Substitutions in a minibinder against a DUF1499 domain

The target is a DUF1499 domain-containing protein from a Caldilineaceae bacterium.

Target sequence: MNSLAPCPDSPNCVSSQANPKDETHYMPPMAFEGSTADAKAKLLRIVNELPRTTVVEDRADYLHVEFRSLIFRFVDDVEFSIDEANHVVHFRSAARSGYSDLGVNRKRMQTIHEKFTGGMPNLV

Starting minibinder: EKTLEELLEEERKDWGNFSESTYEEIKAVLLDKVPSSNDEERKKYILENREEILELMEKILERAKQ

Modelled complex:
Amino acid sequence: MNSLAPCPDSPNCVSSQANPKDETHYMPPMAFEGSTADAKAKLLRIVNELPRTTVVEDRADYLHVEFRSLIFRFVDDVEFSIDEANHVVHFRSAARSGYSDLGVNRKRMQTIHEKFTGGMPNLV
Amino acid sequence: EKTLEELLEEERKDWGNFSESTYEEIKAVLLDKVPSSNDEERKKYILENREEILELMEKILERAKQ
Repeated sequence: MNSLAPCPDSPNCVSSQANPKDETHYMPPMAFEGSTADAKAKLLRIVNELPRTTVVEDRADYLHVEFRSLIFRFVDDVEFSIDEANHVVHFRSAARSGYSDLGVNRKRMQTIHEKFTGGMPNLV
Repeated sequence: EKTLEELLEEERKDWGNFSESTYEEIKAVLLDKVPSSNDEERKKYILENREEILELMEKILERAKQ
């Protein structure tokens, strides 16, 4: 099982493994049905639909994707760790540098979460 | 080549939600600060000064919360 790095103090990071009371960094993990392979295939379809993405590591229960901003050319790292035992996908979405991300990492994960669960935008 | 305004409208789609008036304030500050030459010079200026520009944008967002 892959443990994702903790978020730094800066607000340009969201993580499903952060303290749930840490409203700056926490977002709940994504529940899934079926196998780890099914969950990973779904994640790959979702990220390939998003602009300026590059899959940089793809393992059975882990996915690492780089997202690049258009103007500022910041690189954000989005990591997924699939926990089949608990049927959740853990994630971390964080900018590599800087302090503020204008809400980009949280909005990205809200979008991915919505597409992954098929739910309403405000469910998580 | 896209204008700075067009690039900001596209980049904005990735940003968290904030009011149209807050976005217009951010846009006005960037248009005043960033040279109005061609797109390549604008992009270069933004890249070379991105931390300062983000600090200005963050100050605007913080004021909007008050």

All structures and binding outcomes here are computed predictions, with no measurements behind them.

Step 1. The complex with the E10L/N17H/L61G variant is predicted to be far weaker than with the starting design, the first template. No reliable binding mode emerges. In the template, binder Glu10 rests on target Leu70, loop residue Asn17 grazes target Lys107, and Leu61 in helix 3 covers target Leu102. Glycine removes that cover and tends to destabilize helices, a plausible but unisolated cause.

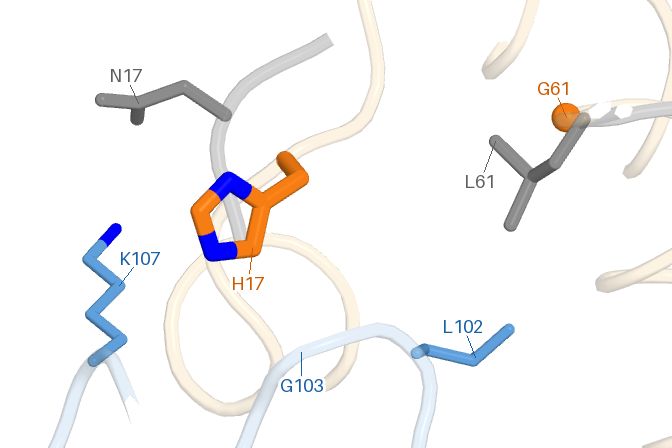
N17H and L61G, overlaid on the template's pose near target Leu102, Gly103 and Lys107, with old side chains gray, new ones orange and target residues blue. Each close-up shows one of several predicted models, with close polar atoms joined by dashes; some don't hold up in repeat predictions, and the text doesn't count them.

Step 2. With L8Y/L47N/R50Q, affinity will probably stay about where it is. Binder Tyr8 largely loses the contact leucine made with target Ile71, while Asn47 adds a hydrogen bond to target Arg73. Binder Gln50 bonds to the backbone of target Arg73, where arginine reached that of Phe72. Gains and losses may cancel, and the template stays.

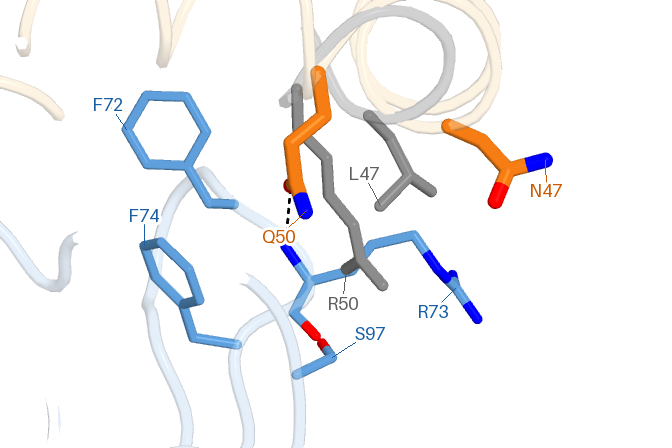
R50Q and L47N beside target Phe72, Arg73, Phe74 and Ser97.

Step 3. For N17D/L47V/L54R, the predicted binding call is an improvement. Binder Asp17 turns a glancing contact with target Lys107 into a salt bridge, and Val47 still leans on target Arg73. Binder Leu54 offered only nonpolar contact with target Phe74 and Leu102; Arg54 keeps Phe74 and hydrogen-bonds to the backbone at target Ser97 and Ser100. Arginine seems suited to a site where an aromatic ring borders exposed backbone, though the credit is shared. Binder Glu11 and Glu51 also gain bonds to target Ser69 and Ser97, respectively. This variant becomes the template.

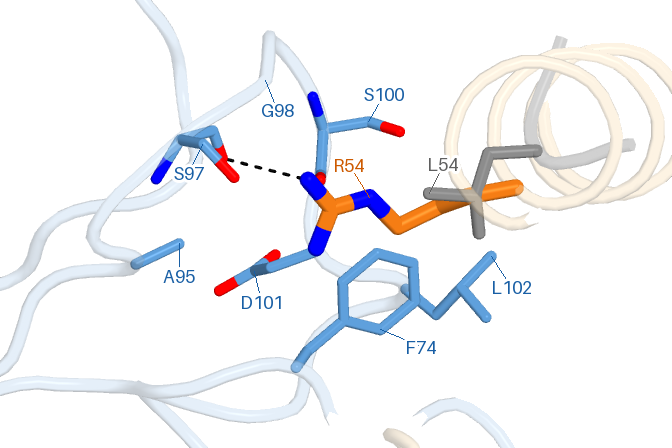
L54R among target Phe74, Ala95, Ser97, Gly98 and Ser100 to Leu102.

Step 4. Grafting L4F/E11H/F18L onto the template greatly loosens its predicted grip, leaving no dependable placement. Binder Leu4 and Phe18 had touched target Ile71 and Leu102, respectively. Glu11, in binder helix 1, had hydrogen-bonded to target Ser69 and the backbone of Leu70 and Ile71. Histidine probably cannot reproduce the way a carboxylate accepts bonds from such a loop. The template is kept.

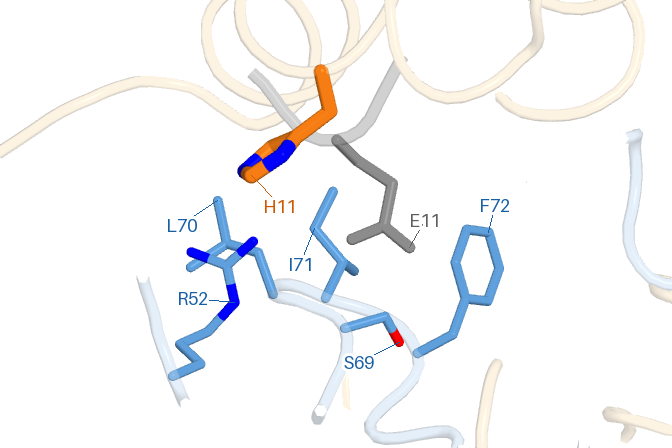
E11H, overlaid on the template's pose, with target Arg52 and Ser69 to Phe72.

Step 5. The computed consequence of E10Y/K13D/G16H is much weaker binding, without a trustworthy complex. In the template, which stays, binder Glu10 touches target Leu70, the Lys13 backbone bonds to target Lys107, and Gly16 pairs backbone to backbone with target Leu102. That close approach may leave no room for a side chain at position 16, although the other substitutions could also be responsible.

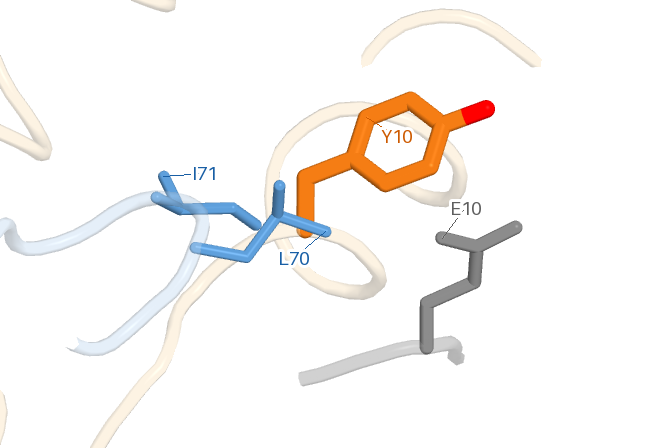
E10Y, overlaid on the template's pose, beside target Leu70 and Ile71.

Step 6. The D14N/I46L variant is predicted to bind less tightly than the template. Neutral Asn14 gives up the binder's salt bridge to target Arg52, while binder Leu46 meets target Ile71 and Phe72 as isoleucine did. The binder's Glu11 bond to target Ser69 and Lys13 bond to target Lys107 also disappear. The missing charge is the likelier explanation, and neither substitution is kept.

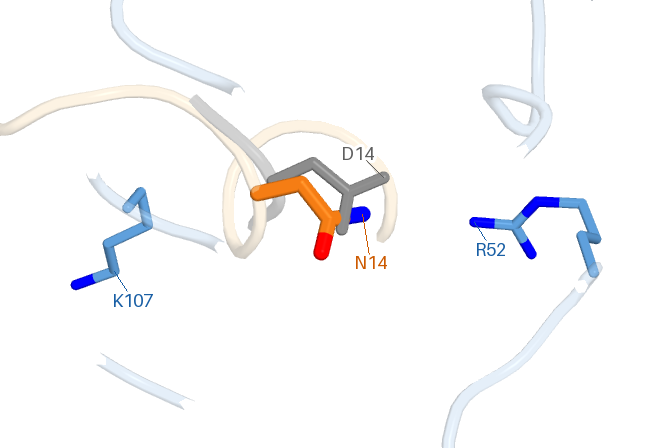
D14N with target Arg52 and Lys107.

Step 7. With E51R/L61Q, affinity will probably decrease. Binder Arg51 loses the hydrogen bond glutamate made to target Ser97 and only skims Phe74. Polar Gln61 scarcely reaches target Leu102, which leucine had covered. The salt bridge from binder Asp17 to target Lys107 goes too, so the cost may extend beyond the substituted sites. The template stands.

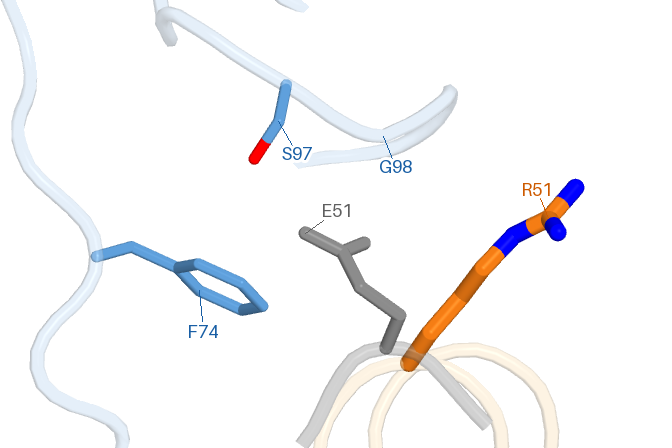
E51R near target Phe74, Ser97 and Gly98.

Step 8. The predicted call on K43I/E58Q is improved binding. Both lie in binder helix 3. Lys43 had no lasting target contact, whereas Ile43 adds nonpolar surface against target Ile71. Gln58 keeps glutamate's contact with target Ser100 and adds contact with Leu102, including a backbone hydrogen bond; an amide can donate such a bond, which a carboxylate cannot. Binder Glu55 now bonds to the side chain and backbone of target Ser100. Either substitution may drive the gain, and both enter the template.

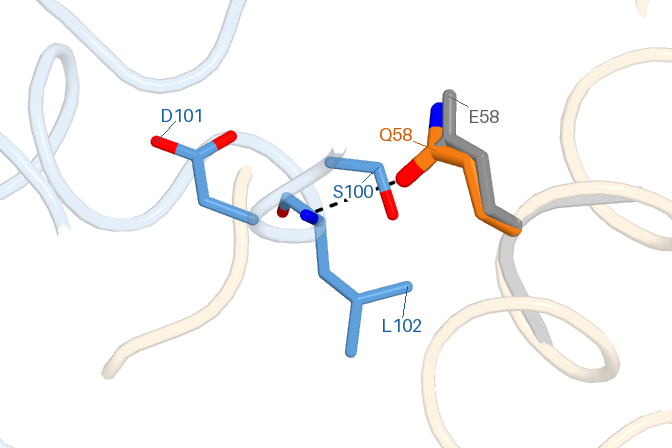
E58Q beside target Ser100, Asp101 and Leu102.

Step 9. Adding L4F/D14E leaves the modelled grip about the same. Binder Phe4 lies against target Ile71, which leucine now only brushes, and binder Glu14 preserves the salt bridge to target Arg52. Either acid appears to serve. The tolerance of Phe4 also points toward E11H or F18L as the trouble in step 4. The template is unchanged.

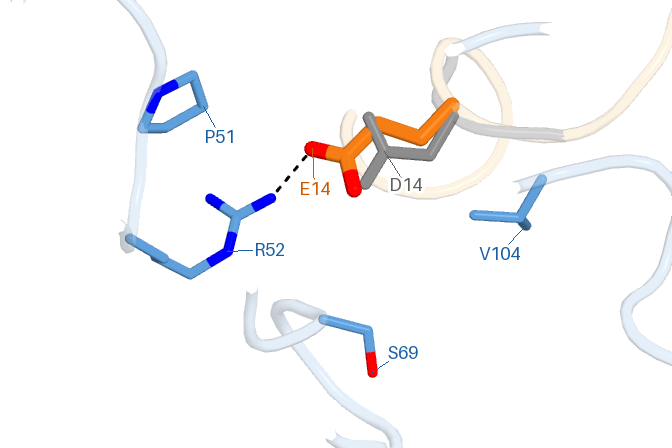
D14E with target Pro51, Arg52, Ser69 and Val104.

Step 10. The expected consequence of L4D/R50T is sharply weakened binding, and the model finds no convincing arrangement. Asp4 puts a binder charge near nonpolar target Ile71. Binder Arg50 had lain along target Phe72 and Phe74 while bonding to the backbone of Phe72 and Arg73. Threonine is probably too short for the backbone bonding that arginine and glutamine manage. The template is retained.

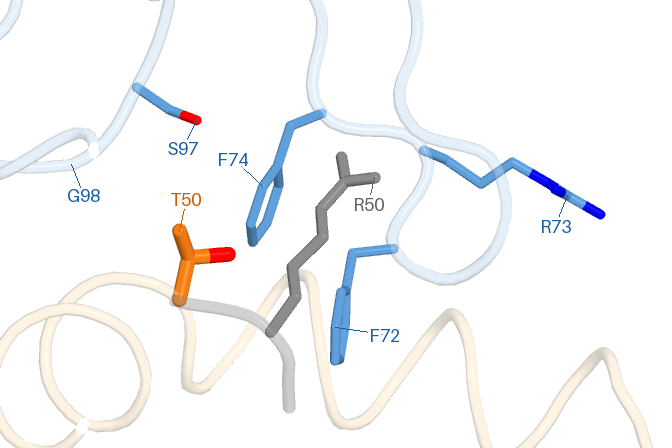
R50T, overlaid on the template's pose, near target Phe72, Arg73, Phe74, Ser97 and Gly98.

Step 11. The E11H/D17E/R50K variant is predicted to bind far less tightly, with no settled position on the target. Histidine again displaces binder Glu11 from the target's Leu70–Ile71 backbone. Binder Glu17 keeps the charge that faced target Lys107, and Lys50 keeps arginine's charge but lacks its flat bonding group. Because E11H recurs, this says little about the conservative substitutions. None is carried forward.

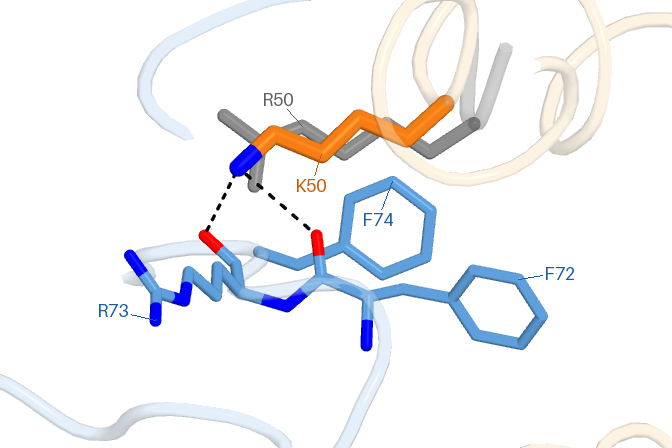
R50K, overlaid on the template's pose, with target Phe72, Arg73 and Phe74.

Step 12. With E11D/I43L/R54Y, affinity will probably fall steeply. Binder Asp11 still bonds to the backbone of target Leu70 and Ile71 but misses Ser69 and Phe72, and Leu43 hardly meets target Ile71. Binder Tyr54 nestles against target Phe72, Phe74, Asp101 and Leu102, yet lacks arginine's backbone bonds to Ser97 and Ser100. Binder Glu55 loses target Ser100 too. New contacts from binder Asp14 and Glu51 apparently cannot compensate, and the template stays.

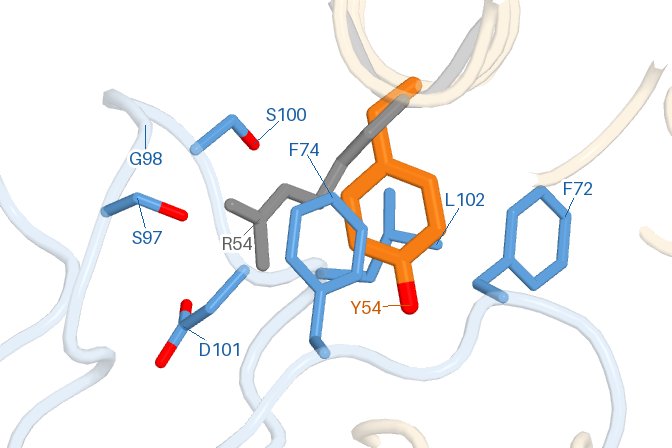
R54Y among target Phe72, Phe74, Ser97, Gly98 and Ser100 to Leu102.

Step 13. For D14E/V34L/M57L, the computed call is stronger binding, which the contacts do not readily explain. Binder Glu14 keeps the bridge to target Arg52, loop position 34 stays off the interface, and Leu57 makes less contact with target Phe72 and Leu102 than methionine did. Binder Arg54 gains contact with target Asp101, but bonds from binder Glu11 to target Leu70 and from binder Trp15 to target Lys107 lapse. Since D14E brought no evident gain in step 9, the leucines may help, perhaps within the binder's fold. This becomes the template.

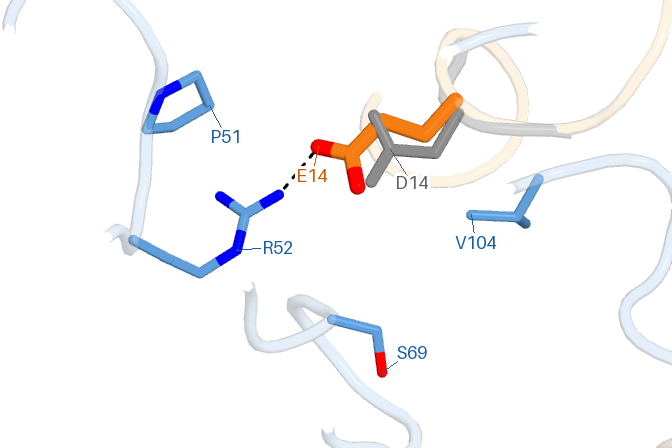
D14E amid target Pro51, Arg52, Ser69 and Val104.

Step 14. Grafting L7K/E51G/I53F onto the template loosens its predicted hold. Binder Lys7 still lies across target Leu70 and Ile71, though it brings a charge to a nonpolar patch. Gly51 forfeits the binder's bond to target Ser97, as arginine did, and Phe53 makes less contact with target Phe72 than isoleucine despite its size. Each could contribute, and none is kept.

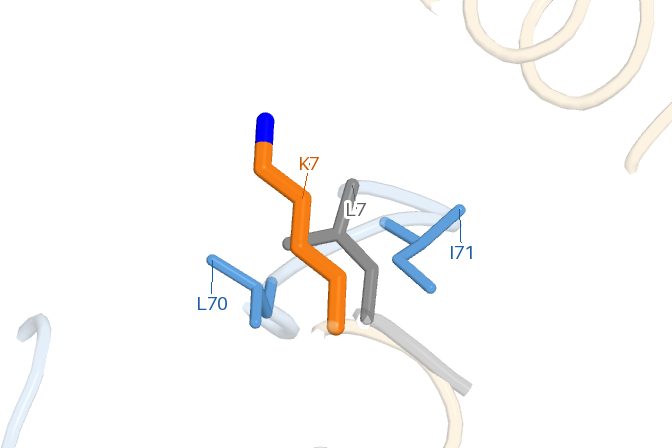
L7K beside target Leu70 and Ile71.

Step 15. The modelled consequence of E10L/E11R/R54E is much weaker binding in a different orientation. Binder Leu10 leaves target Leu70, and Arg11 shifts from target Ile71 toward Phe72 and Arg73. Binder Glu54 abandons the target's Ser97–Leu102 loop for Ser69 and the Leu70–Phe72 backbone, roughly where Glu11 used to sit. That stretch seems to attract a carboxylate, even at the cost of moving the binder. The template stands.

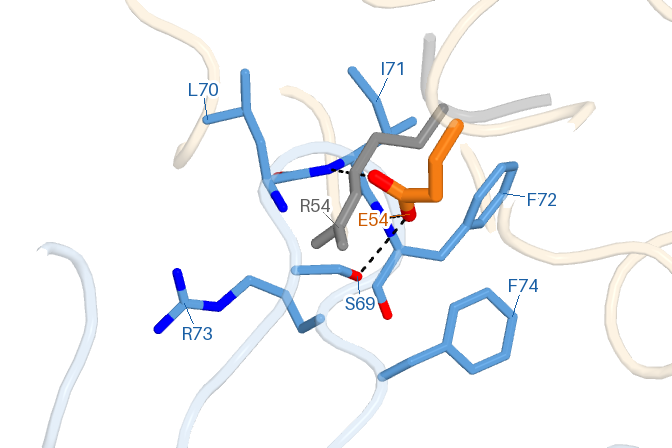
R54E with target Ser69 to Phe74, the template overlaid on the variant's pose.

Step 16. The complex with the R50M/R54H/E55V variant is predicted to be far weaker and cannot be placed reliably. These binder helix 3 positions had hydrogen-bonded to target Phe72, Arg73, Ser97 and Ser100. Methionine and valine cannot supply comparable side-chain bonds, and histidine lacks arginine's reach. The combined loss is a likely cause, and the template is kept.

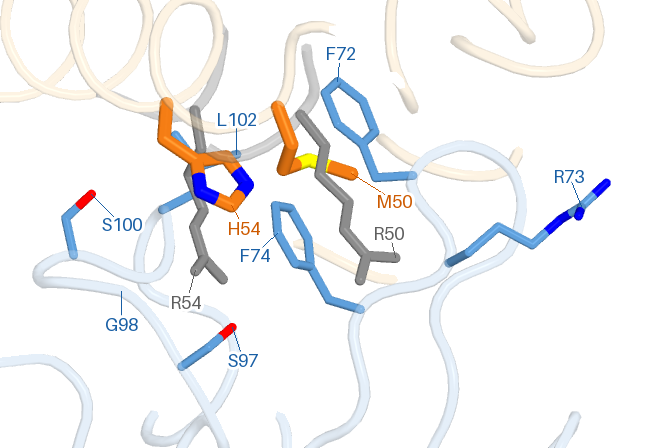
R54H and R50M, overlaid on the template's pose, near target Phe72 to Phe74, Ser97, Gly98, Ser100 and Leu102.

Step 17. With E11L/I46V, affinity will probably drop a long way, and no credible docking results. The side chain of binder Leu11 cannot accept glutamate's hydrogen bond from the target Ile71 backbone. Binder Val46 offers less surface than isoleucine to target Ile71 and Phe72. Both substitutions likely weaken the hold on the same loop, so the template stays.

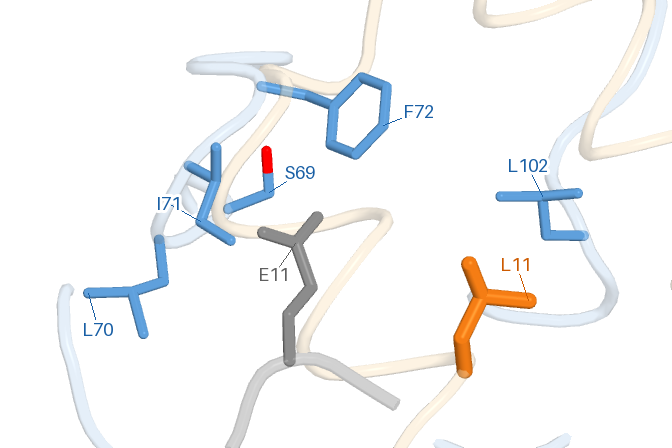
E11L, overlaid on the template's pose, with target Ser69 to Phe72 and Leu102.

Step 18. The predicted call on E11N/E14Y/R54E is greatly weakened binding, with the binder repositioned. Its Asn11 touches target Phe72 without the bond to Ile71, and Tyr14 trades the salt bridge with target Arg52 for contact with Arg73. As in step 15, binder Glu54 takes over target Ser69 and the Leu70–Phe72 backbone, reinforcing the inference that this site favors an acid. The template is unchanged.

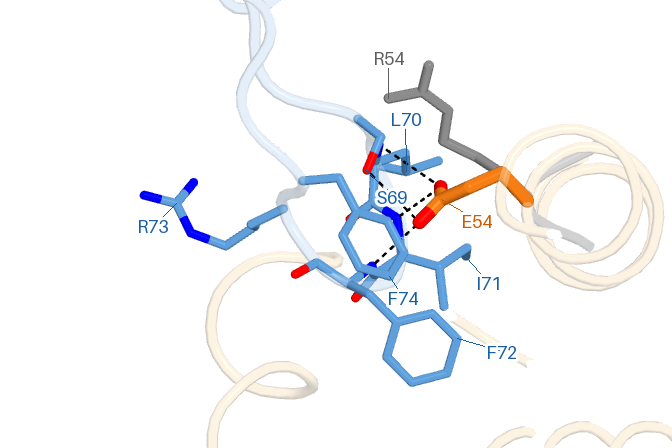
R54E beside target Ser69 to Phe74, with the template superimposed on the variant's pose.

Step 19. Adding G16Q/I46L/R50V is expected to loosen the grip severely, and the binding mode is uncertain. Binder Gln16 adds bulk where glycine met the target Leu102 backbone, Leu46 reshapes a side chain facing target Ile71 and Phe72, and Val50 cannot make arginine's bonds to the target Phe72–Arg73 backbone. Leu46 allowed docking in step 6, which makes the other substitutions likelier causes. The template is retained.

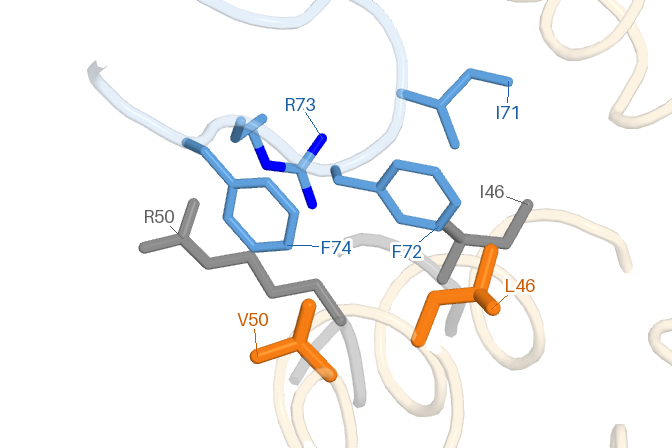
R50V and I46L with target Ile71 to Phe74.

The best design is the step 13 template, carrying D14E/N17D/V34L/K43I/L47V/L54R/M57L/E58Q. It is predicted to bind far better than the starting design, with a confidently modelled interface.

Final minibinder: EKTLEELLEEERKEWGDFSESTYEEIKAVLLDKLPSSNDEERIKYIVENREEIRELLQKILERAKQ

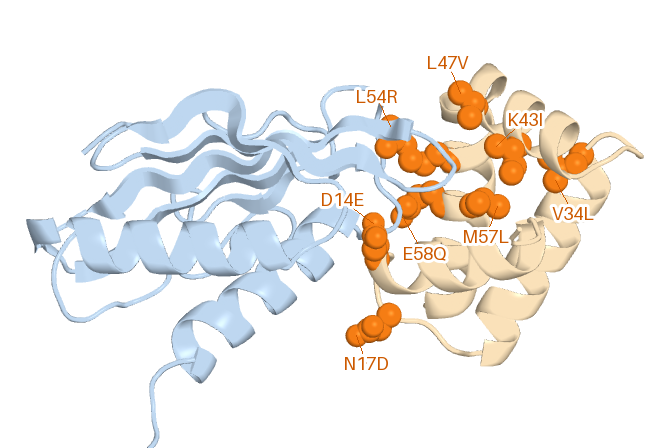
The final complex, with the target pale blue, the binder pale orange and side chains that differ from the start as orange spheres.

The predictions favor a binder that holds two target segments, Leu70–Phe74 and Ser97–Leu102, with nonpolar cover and hydrogen bonds to their backbones. Since substitutions always came in groups, each positional preference is an inference.

At the first segment, binder Leu7, Leu8, Ile43, Ile46 and Ile53 cover target Leu70, Ile71 and Phe72. Binder Glu11 bonds to the backbone, and every variant replacing it fares far worse, even with aspartate. Position 50 appears to need a long hydrogen-bond donor, with arginine or glutamine tolerated but lysine unsupported.

At the second segment, the predictions favor binder Arg54 and Gln58 for backbone bonds, Glu51 and Glu55 for target Ser97 and Ser100, and Trp15 and Leu61 against target Leu102, with Gly16 allowing a close backbone approach. At the edges, an acid at binder position 14 pairs with target Arg52, and binder Asp17 pairs with target Lys107.

They disfavor losing those acids, adding bulk at binder position 16, putting short or nonpolar side chains at 50, and placing glycine or glutamine at 61. Moving the acid from position 11 to 54 accompanies a different, much weaker predicted complex, and extra aromatic contact does not appear to make up for lost backbone hydrogen bonds.